# Reading a nanobody interface on a bacterial antitoxin

The starting design is a nanobody that meets its target, a bacterial antitoxin, mainly through its three CDR loops.

Target sequence: MRINWQNYISIDPEIHHGEPCISGTRIPVSMIVGSVADGMSFDEIIDSYPQLKKESVQAALAYAADVVRHDVFLPLAG

Starting nanobody: DVQLVESGGGLVQPGGSLRLSCAYSGSIGSYTVFDWYRQAPGKERELVAGISIYYYSYADSTNYADSVKGRFTISRDSAKNTVYLQMNSLKPEDTAVYYCNADVPSGGDFVDYWGQGTQVTVSS

Here is the predicted structure of the unmutated complex.
């Protein structure tokens, strides 16, 4: 079943100038995606950021996939 | 732990320029947000400018308060471990203590570090 990333990601102008972050944290989606690009496993990412669940990492990747597919860079409402 | 030391403040006439420096030491990780804040006497601290640095991003992301757009520029020199605030066309209302802030990955989230501040006074 496809994860609904909208339930895990929020945009707050007071957190990292409005960069998409995992809800309830200051952890940017881009940093999670970059960690995967560096070859980190989900378990290694969660060990580094214990506030995250596997669903959080999945949501970050699903969000990135959605952004890349649509070719349109619109701000997402929080 | 991260240490921040501001410098470059001083007394300047209206219309003048100053460049503030924020020298940092310690581990800042691969994703770091540096902000300049200012606080004038009797006023609340306010965000002036910010720069987000991430090694998978081709260009740094910058942000400015409306009151300083077009006059102030935030930048960095990673070889010198320094973030700068170039302040042009200074006005008396820019008089404040300017603080450097860094928000870096630590302890499973992000942690804020603050410098001691540097005084900027704009008067004739």

Numbering is sequential along each chain rather than following an antibody scheme. Every structure and binding verdict here comes from prediction, not measurement.

In CDR1, Tyr31 lies against target Glu19, Pro28 and Met31, while Val33 and Asp35 meet target His16 and His17. In CDR2, Tyr54 and Tyr56 cover a helical stretch of the target from Ser30 to Asp38. In CDR3, Asp103 forms a salt bridge with target Arg26, Gly108 and Asp109 hydrogen-bond to target Gln51, and Phe110 rests on target His16, Arg26, Ile27, Pro28 and Met31.

Each design makes replacements in the binder and is compared with the parent, meaning the best design so far.

## Design 1

Replacing Asp35 with Ser, Asp103 with Gln and Gly108 with Ser is predicted to be highly unfavorable for binding. In the parent, the aspartates engage target His17, His16 and Arg26, and the glycine backbone bonds to target Gln51. The variant has no reliable pose. Losing both carboxylates may be costly, but the replacements cannot be judged separately.

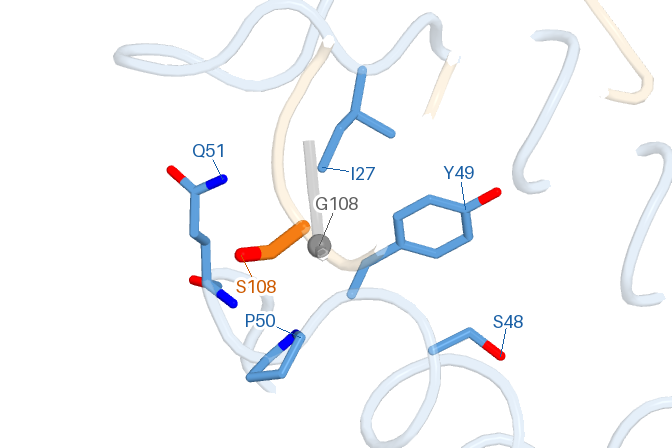
Gly108 to Ser, overlaid on the parent's pose near target Ser48 to Gln51, with old side chains gray, new ones orange and target residues blue. These views use one predicted model apiece and draw its polar contacts as dashes; only those that persist from model to model count as bonds in the text.

## Design 2

Carrying Val33 to Asn, Tyr56 to Ile and Asp109 to Gln, the binder has a far weaker predicted interaction than the parent. No dependable pose emerges. The parent's Val33 touches target His16, and Asp109 bonds to target Arg26 and Gln51. Tyr56 covers target Gly34 and Ala37 while bonding to Asp38, something isoleucine has no hydroxyl for.

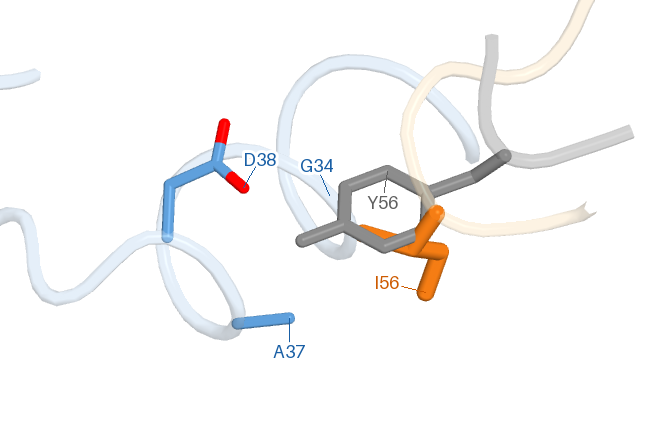
Tyr56 to Ile beside target Gly34, Ala37 and Asp38.

## Design 3

The computed effect of Asp109 to Tyr on binding is favorable. The aspartate's hydrogen bonds to target Gln51 and the Arg26 backbone give way to ring packing against Pro50 and Gln51. Elsewhere, binder Tyr31 leaves target Glu19, and Gly108 loses its backbone bond. The added packing apparently outweighs these losses, and this design becomes the parent.

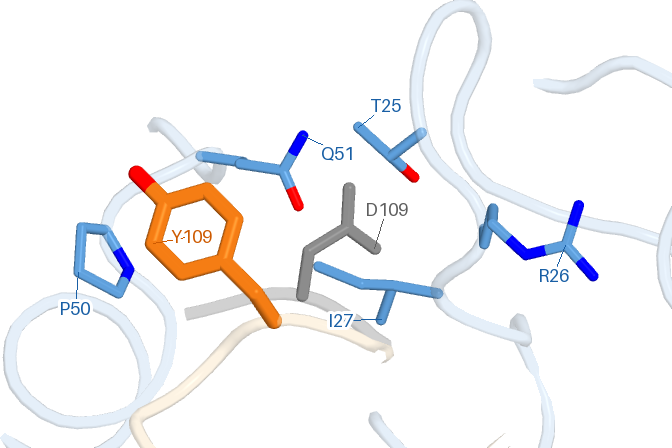
Asp109 to Tyr near target Arg26, Pro50 and Gln51.

## Design 4

Asp35 to Gln, Gly108 to Tyr and Tyr109 to Glu, versus the parent: much weaker predicted binding. The replacements alter the bonding partner of target His17, remove the ring on target Pro50 and Gln51, and add bulk where glycine only grazed that loop. Without a trustworthy pose, the cause stays open.

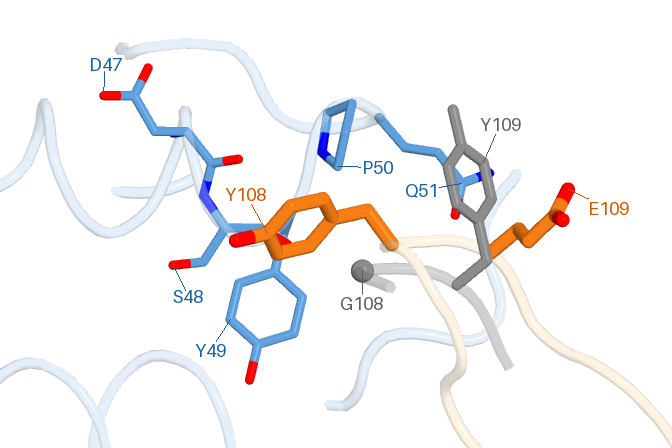
Gly108 to Tyr and Tyr109 to Glu, overlaid on the parent's pose beside target Asp47 to Gln51.

## Design 5

With Tyr31 to Phe and Ser52 to Ile in place, the binder is predicted to outperform the parent. Phe31 keeps the tyrosine's contacts with target His16, Pro28 and Met31, so the hydroxyl seems dispensable. Ser52 only brushed target His17, whereas Ile52 packs against target Glu19, presumably along its carbon stem. Binder Tyr55 and Asp103 lose hydrogen bonds to target Asp38 and His16, respectively. Both replacements carry forward, their shares of the gain unknown.

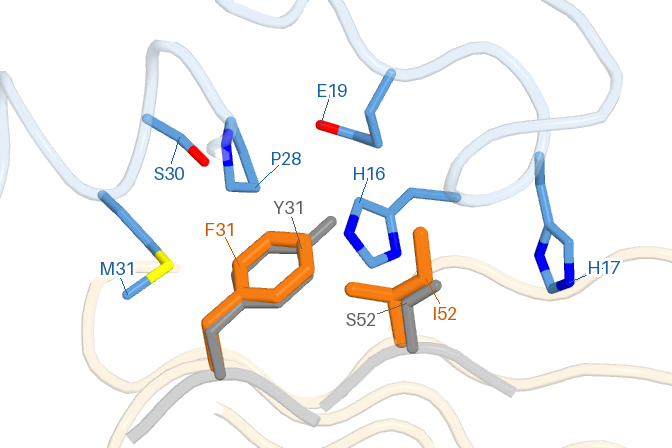
Tyr31 to Phe and Ser52 to Ile among target His16, His17, Glu19, Pro28 and Met31.

## Design 6

Ser30 to Asn is predicted to be neutral for binding. Either side chain only skims target Met31, so this peripheral position probably contributes little. The parent stays.

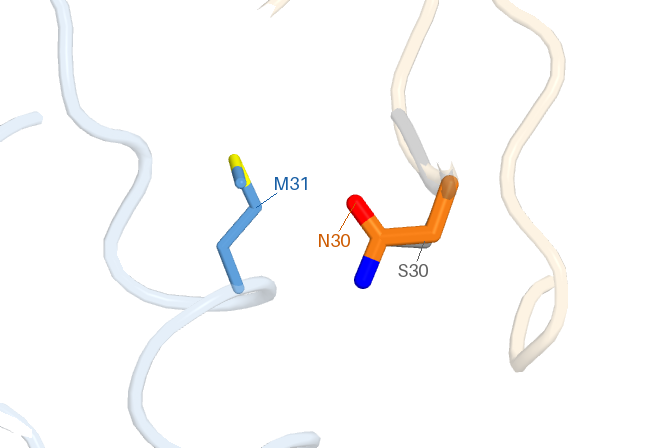
Ser30 to Asn beside target Met31.

## Design 7

Carrying Ser30 to Asn, Pro105 to Trp and Tyr109 to Asp, the binder forms a stronger modelled interaction than the parent. Proline reached only target Met31, but the broad indole spans Ile27, Met31 and Tyr49, a largely nonpolar patch. Asp109 trades packing on target Gln51 for a hydrogen bond, and Asn30 makes no lasting contact. Tryptophan is a plausible contributor, though it is not tested alone. All three carry forward.

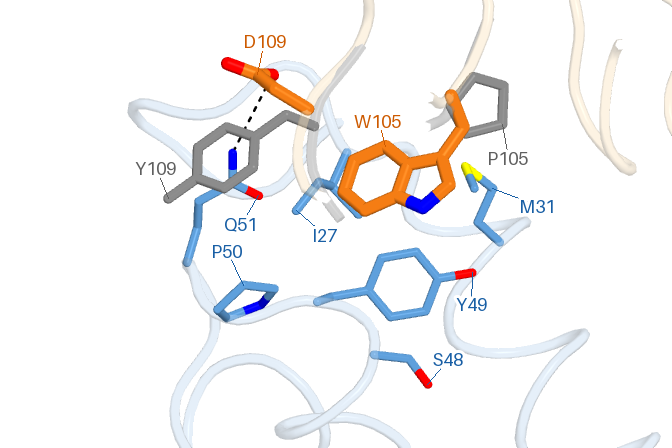
Pro105 to Trp and Tyr109 to Asp near target Ile27, Met31, Tyr49 and Gln51.

## Design 8

For Tyr56 to Gln, the predicted effect on binding is unfavorable. Tyrosine lies across target Gly34, Ala37 and Asp38 and hydrogen-bonds to the aspartate, while glutamine holds no stable contact. The small glycine and alanine likely leave a flat helix face that suits a ring better than a flexible amide.

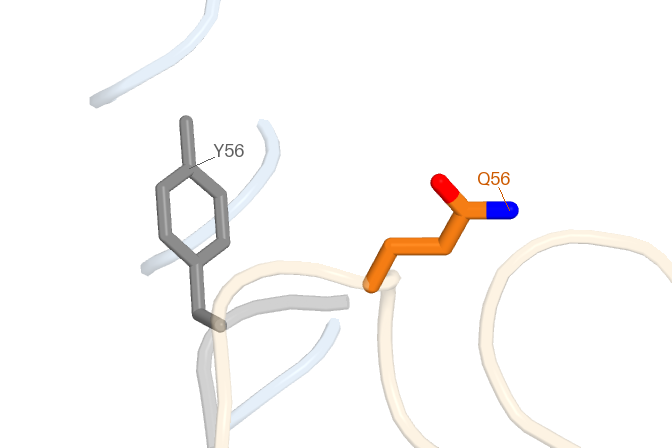
Tyr56 to Gln, with the parent overlaid on the new pose and no target residue near enough to draw.

## Design 9

Val33 to Ser and Trp105 to His, against the parent: far weaker computed binding, with no credible pose. Both make a packing residue smaller and more polar, one facing target His16 and the other target Ile27, Met31 and Tyr49. Either loss of nonpolar surface could be responsible.

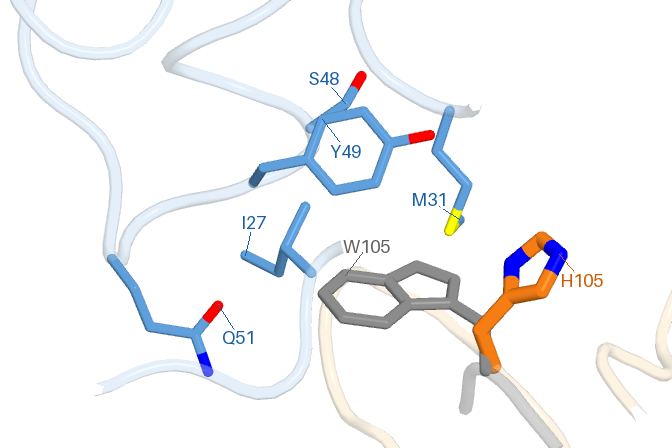
Trp105 to His, overlaid on the parent's pose near target Ile27, Met31 and Tyr49.

## Design 10

With Thr32 to Ala, Phe34 to Met and Gly108 to Leu, the binder is expected to outperform the parent. Binder positions 32 and 34 have no persistent target contact before or after, and Leu108 keeps glycine's backbone bond to target Gln51. Binder Tyr55 gains a hydrogen bond to the target Gly34 backbone, but the replaced residues' own contacts do not explain the improvement. This becomes the parent.

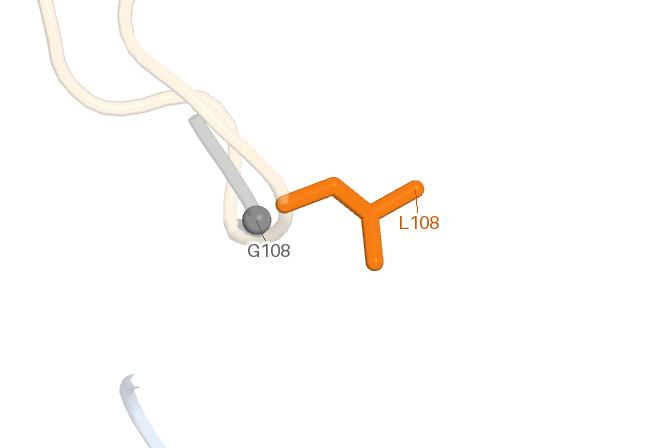
Gly108 to Leu, with no target residue close enough to show.

## Design 11

Together, Phe31 to Lys, Asp103 to Gln and Trp105 to Tyr are predicted to be very unfavorable for binding. No pose can be assigned reliably. Lysine brings a charge to the site where phenylalanine packed on target His16, Pro28 and Met31. Glutamine cannot form the salt bridge with target Arg26, and tyrosine offers a smaller ring to the patch around target Tyr49.

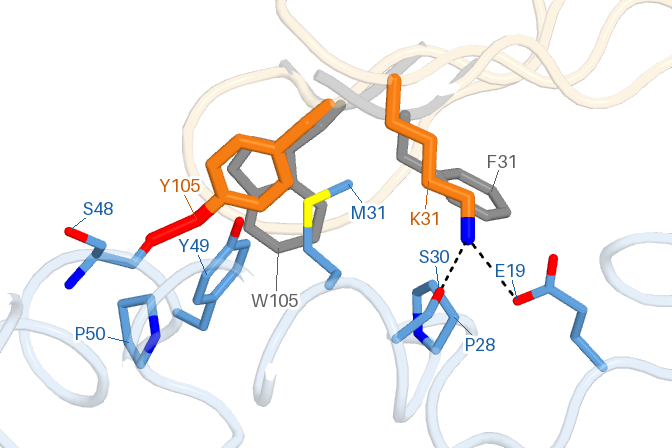
Phe31 to Lys and Trp105 to Tyr near target Pro28, Met31 and Tyr49.

## Design 12

Carrying Phe31 to Tyr, Tyr55 to Ser and Trp105 to Pro, the binder has a much weaker predicted interaction than the parent. Tyr31 keeps target Pro28 and Met31 but loses His16. Ser55 gives up the tyrosine's hold on target Gly34 and Asp38, and Pro105 retains only target Met31. Binder Leu47 also leaves target His17. New contacts from binder Asp103, Leu108 and Asp109 apparently cannot offset the lost aromatic coverage.

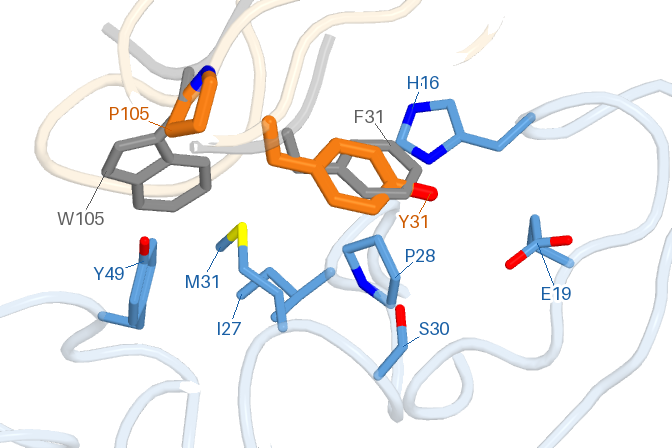
Phe31 to Tyr and Trp105 to Pro among target His16, Ile27, Pro28, Met31 and Tyr49.

## Design 13

The modelled effect of Phe31 to Tyr, Val33 to Ile and Tyr56 to Asn is strongly unfavorable. Tyr31 again loses target His16, although Ile33 preserves valine's contact with it. Asn56 still hydrogen-bonds to target Asp38 but no longer packs on the helix. Binder Tyr54 loses packing and Tyr55 its hydrogen bonds, while Asp103 regains a bond to target His16. This suggests that a hydrogen bond at position 56 cannot substitute for the ring.

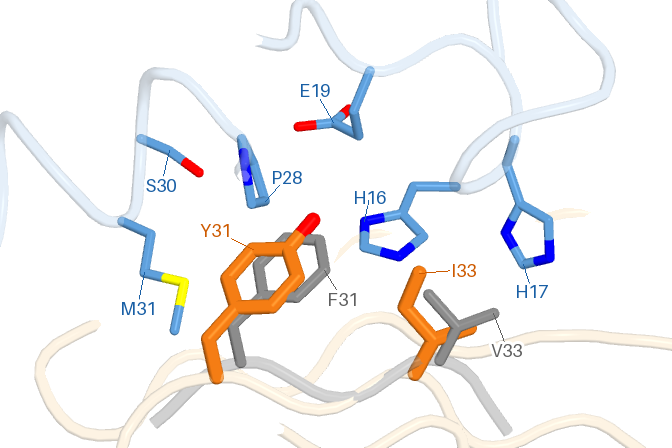
Phe31 to Tyr and Val33 to Ile near target His16, Pro28 and Met31.

## Design 14

Tyr58 to Val and Trp105 to Tyr, versus the parent: about equal predicted binding. Val58 gives up only a glancing contact with target Phe73. Tyr105 loses target Ile27 but keeps Met31 and Tyr49 and adds a hydrogen bond to the Ser48 backbone. Tyrosine thus seems tolerated here, which points toward the other replacements in design 11. The parent is retained.

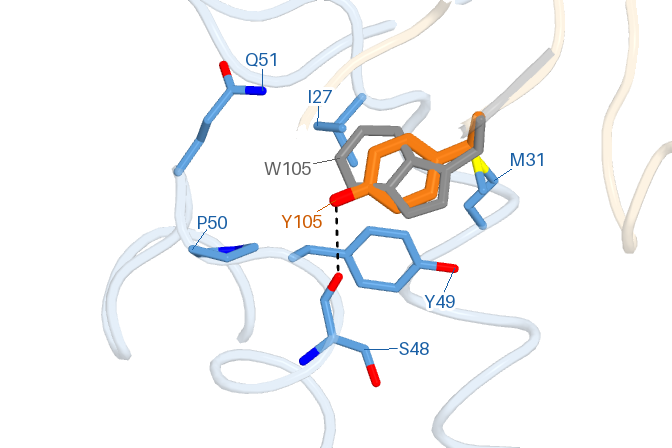
Trp105 to Tyr beside target Ile27, Met31, Ser48 and Tyr49.

## Design 15

With Phe31 to Val, Tyr54 to Gln and Tyr55 to Leu, the binder is predicted to fall far short of the parent. It has no convincing pose. The departing rings covered target His16, Pro28 and Met31 and the helix at Ser30, Gly34 and Asp38. Smaller side chains probably cannot cover that surface, though no single replacement can be blamed.

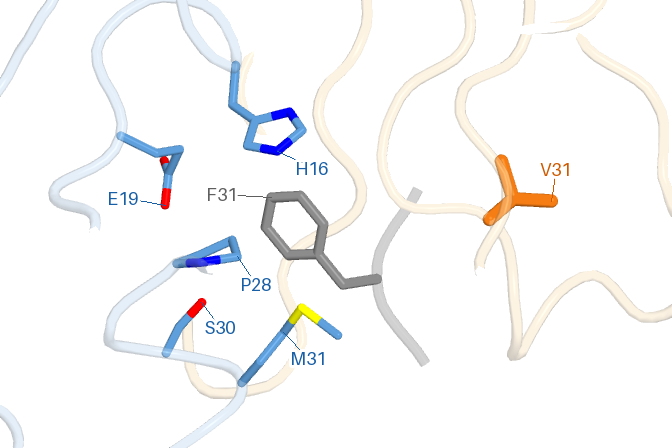
Phe31 to Val, overlaid on the parent's pose near target His16, Pro28 and Met31.

## Design 16

Tyr54 to Phe, Tyr58 to Pro and Phe110 to Tyr are jointly unfavorable for predicted binding. Phe54 still packs on target Ser30 but has no hydroxyl to bond to its backbone. Pro58 loses the faint touch on target Phe73, and Tyr110 exchanges target Met31 for Ile27. Binder Tyr55 lets go of target Gly34 and Asp38, though Tyr56 picks up the Gly34 bond. A loosened CDR2 is one possible explanation.

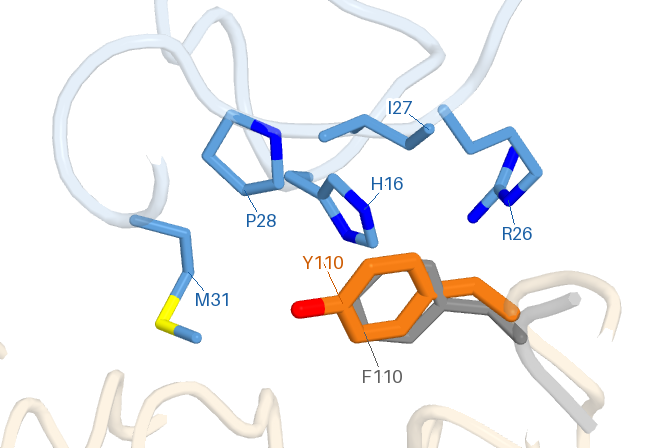
Phe110 to Tyr among target His16, Arg26, Ile27, Pro28 and Met31.

## Design 17

Carrying Val33 to Lys and Ile52 to Lys, the binder forms a far weaker computed interaction than the parent. No reliable pose remains. Lysine might seem a natural partner for target Glu19, but the parent uses compact nonpolar side chains against Glu19 and His16. Long, charged ones may be hard to accommodate there.

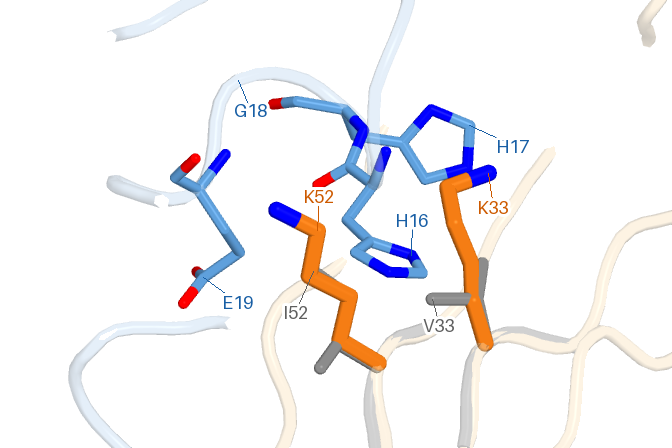
Ile52 to Lys and Val33 to Lys, overlaid on the parent's pose beside target His16 to Glu19.

## What the predictions favor

Design 10 is the best overall, with a confidently modelled interface and far better predicted binding than the start. It carries Asn30, Phe31, Ala32, Met34, Ile52, Trp105 and Leu108, with position 109 back to Asp.

Final nanobody: DVQLVESGGGLVQPGGSLRLSCAYSGSIGNFAVMDWYRQAPGKERELVAGIIIYYYSYADSTNYADSVKGRFTISRDSAKNTVYLQMNSLKPEDTAVYYCNADVWSGLDFVDYWGQGTQVTVSS

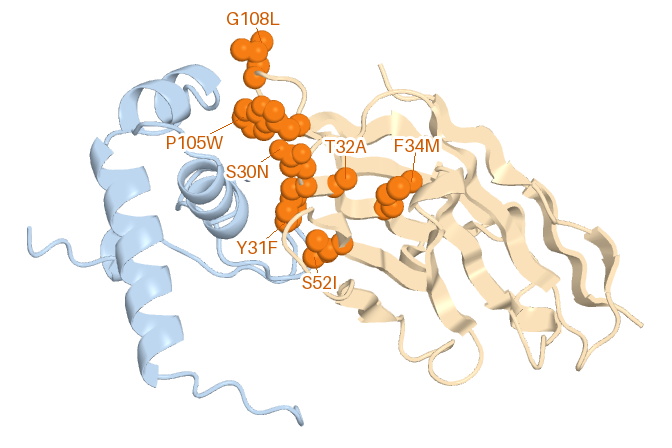
The final complex, with the target pale blue, the binder pale orange and side chains that differ from the start as orange spheres.

The predictions favor aromatic coverage around target Pro28 and Met31, supplied by binder Phe31 and Phe110, with Trp or Tyr at 105 reaching target Tyr49. Along the target helix from Ser30 to Asp38, they favor binder tyrosines at 54, 55 and 56, which both pack and hydrogen-bond. Only position 56 is tested alone.

At the target's His16 to Glu19 loop, the favored binder has nonpolar Val33, Leu47 and Ile52, with Asp35 and Asn63 also meeting target His17. It keeps Asp103 opposite target Arg26 and a backbone bond from position 108 to target Gln51. Binder positions 30 and 109 appear more permissive.

The changes to avoid, judging mostly from combined replacements, are removing the interface rings, giving up Asp35 or Asp103, and placing lysine at binder positions 31, 33 or 52.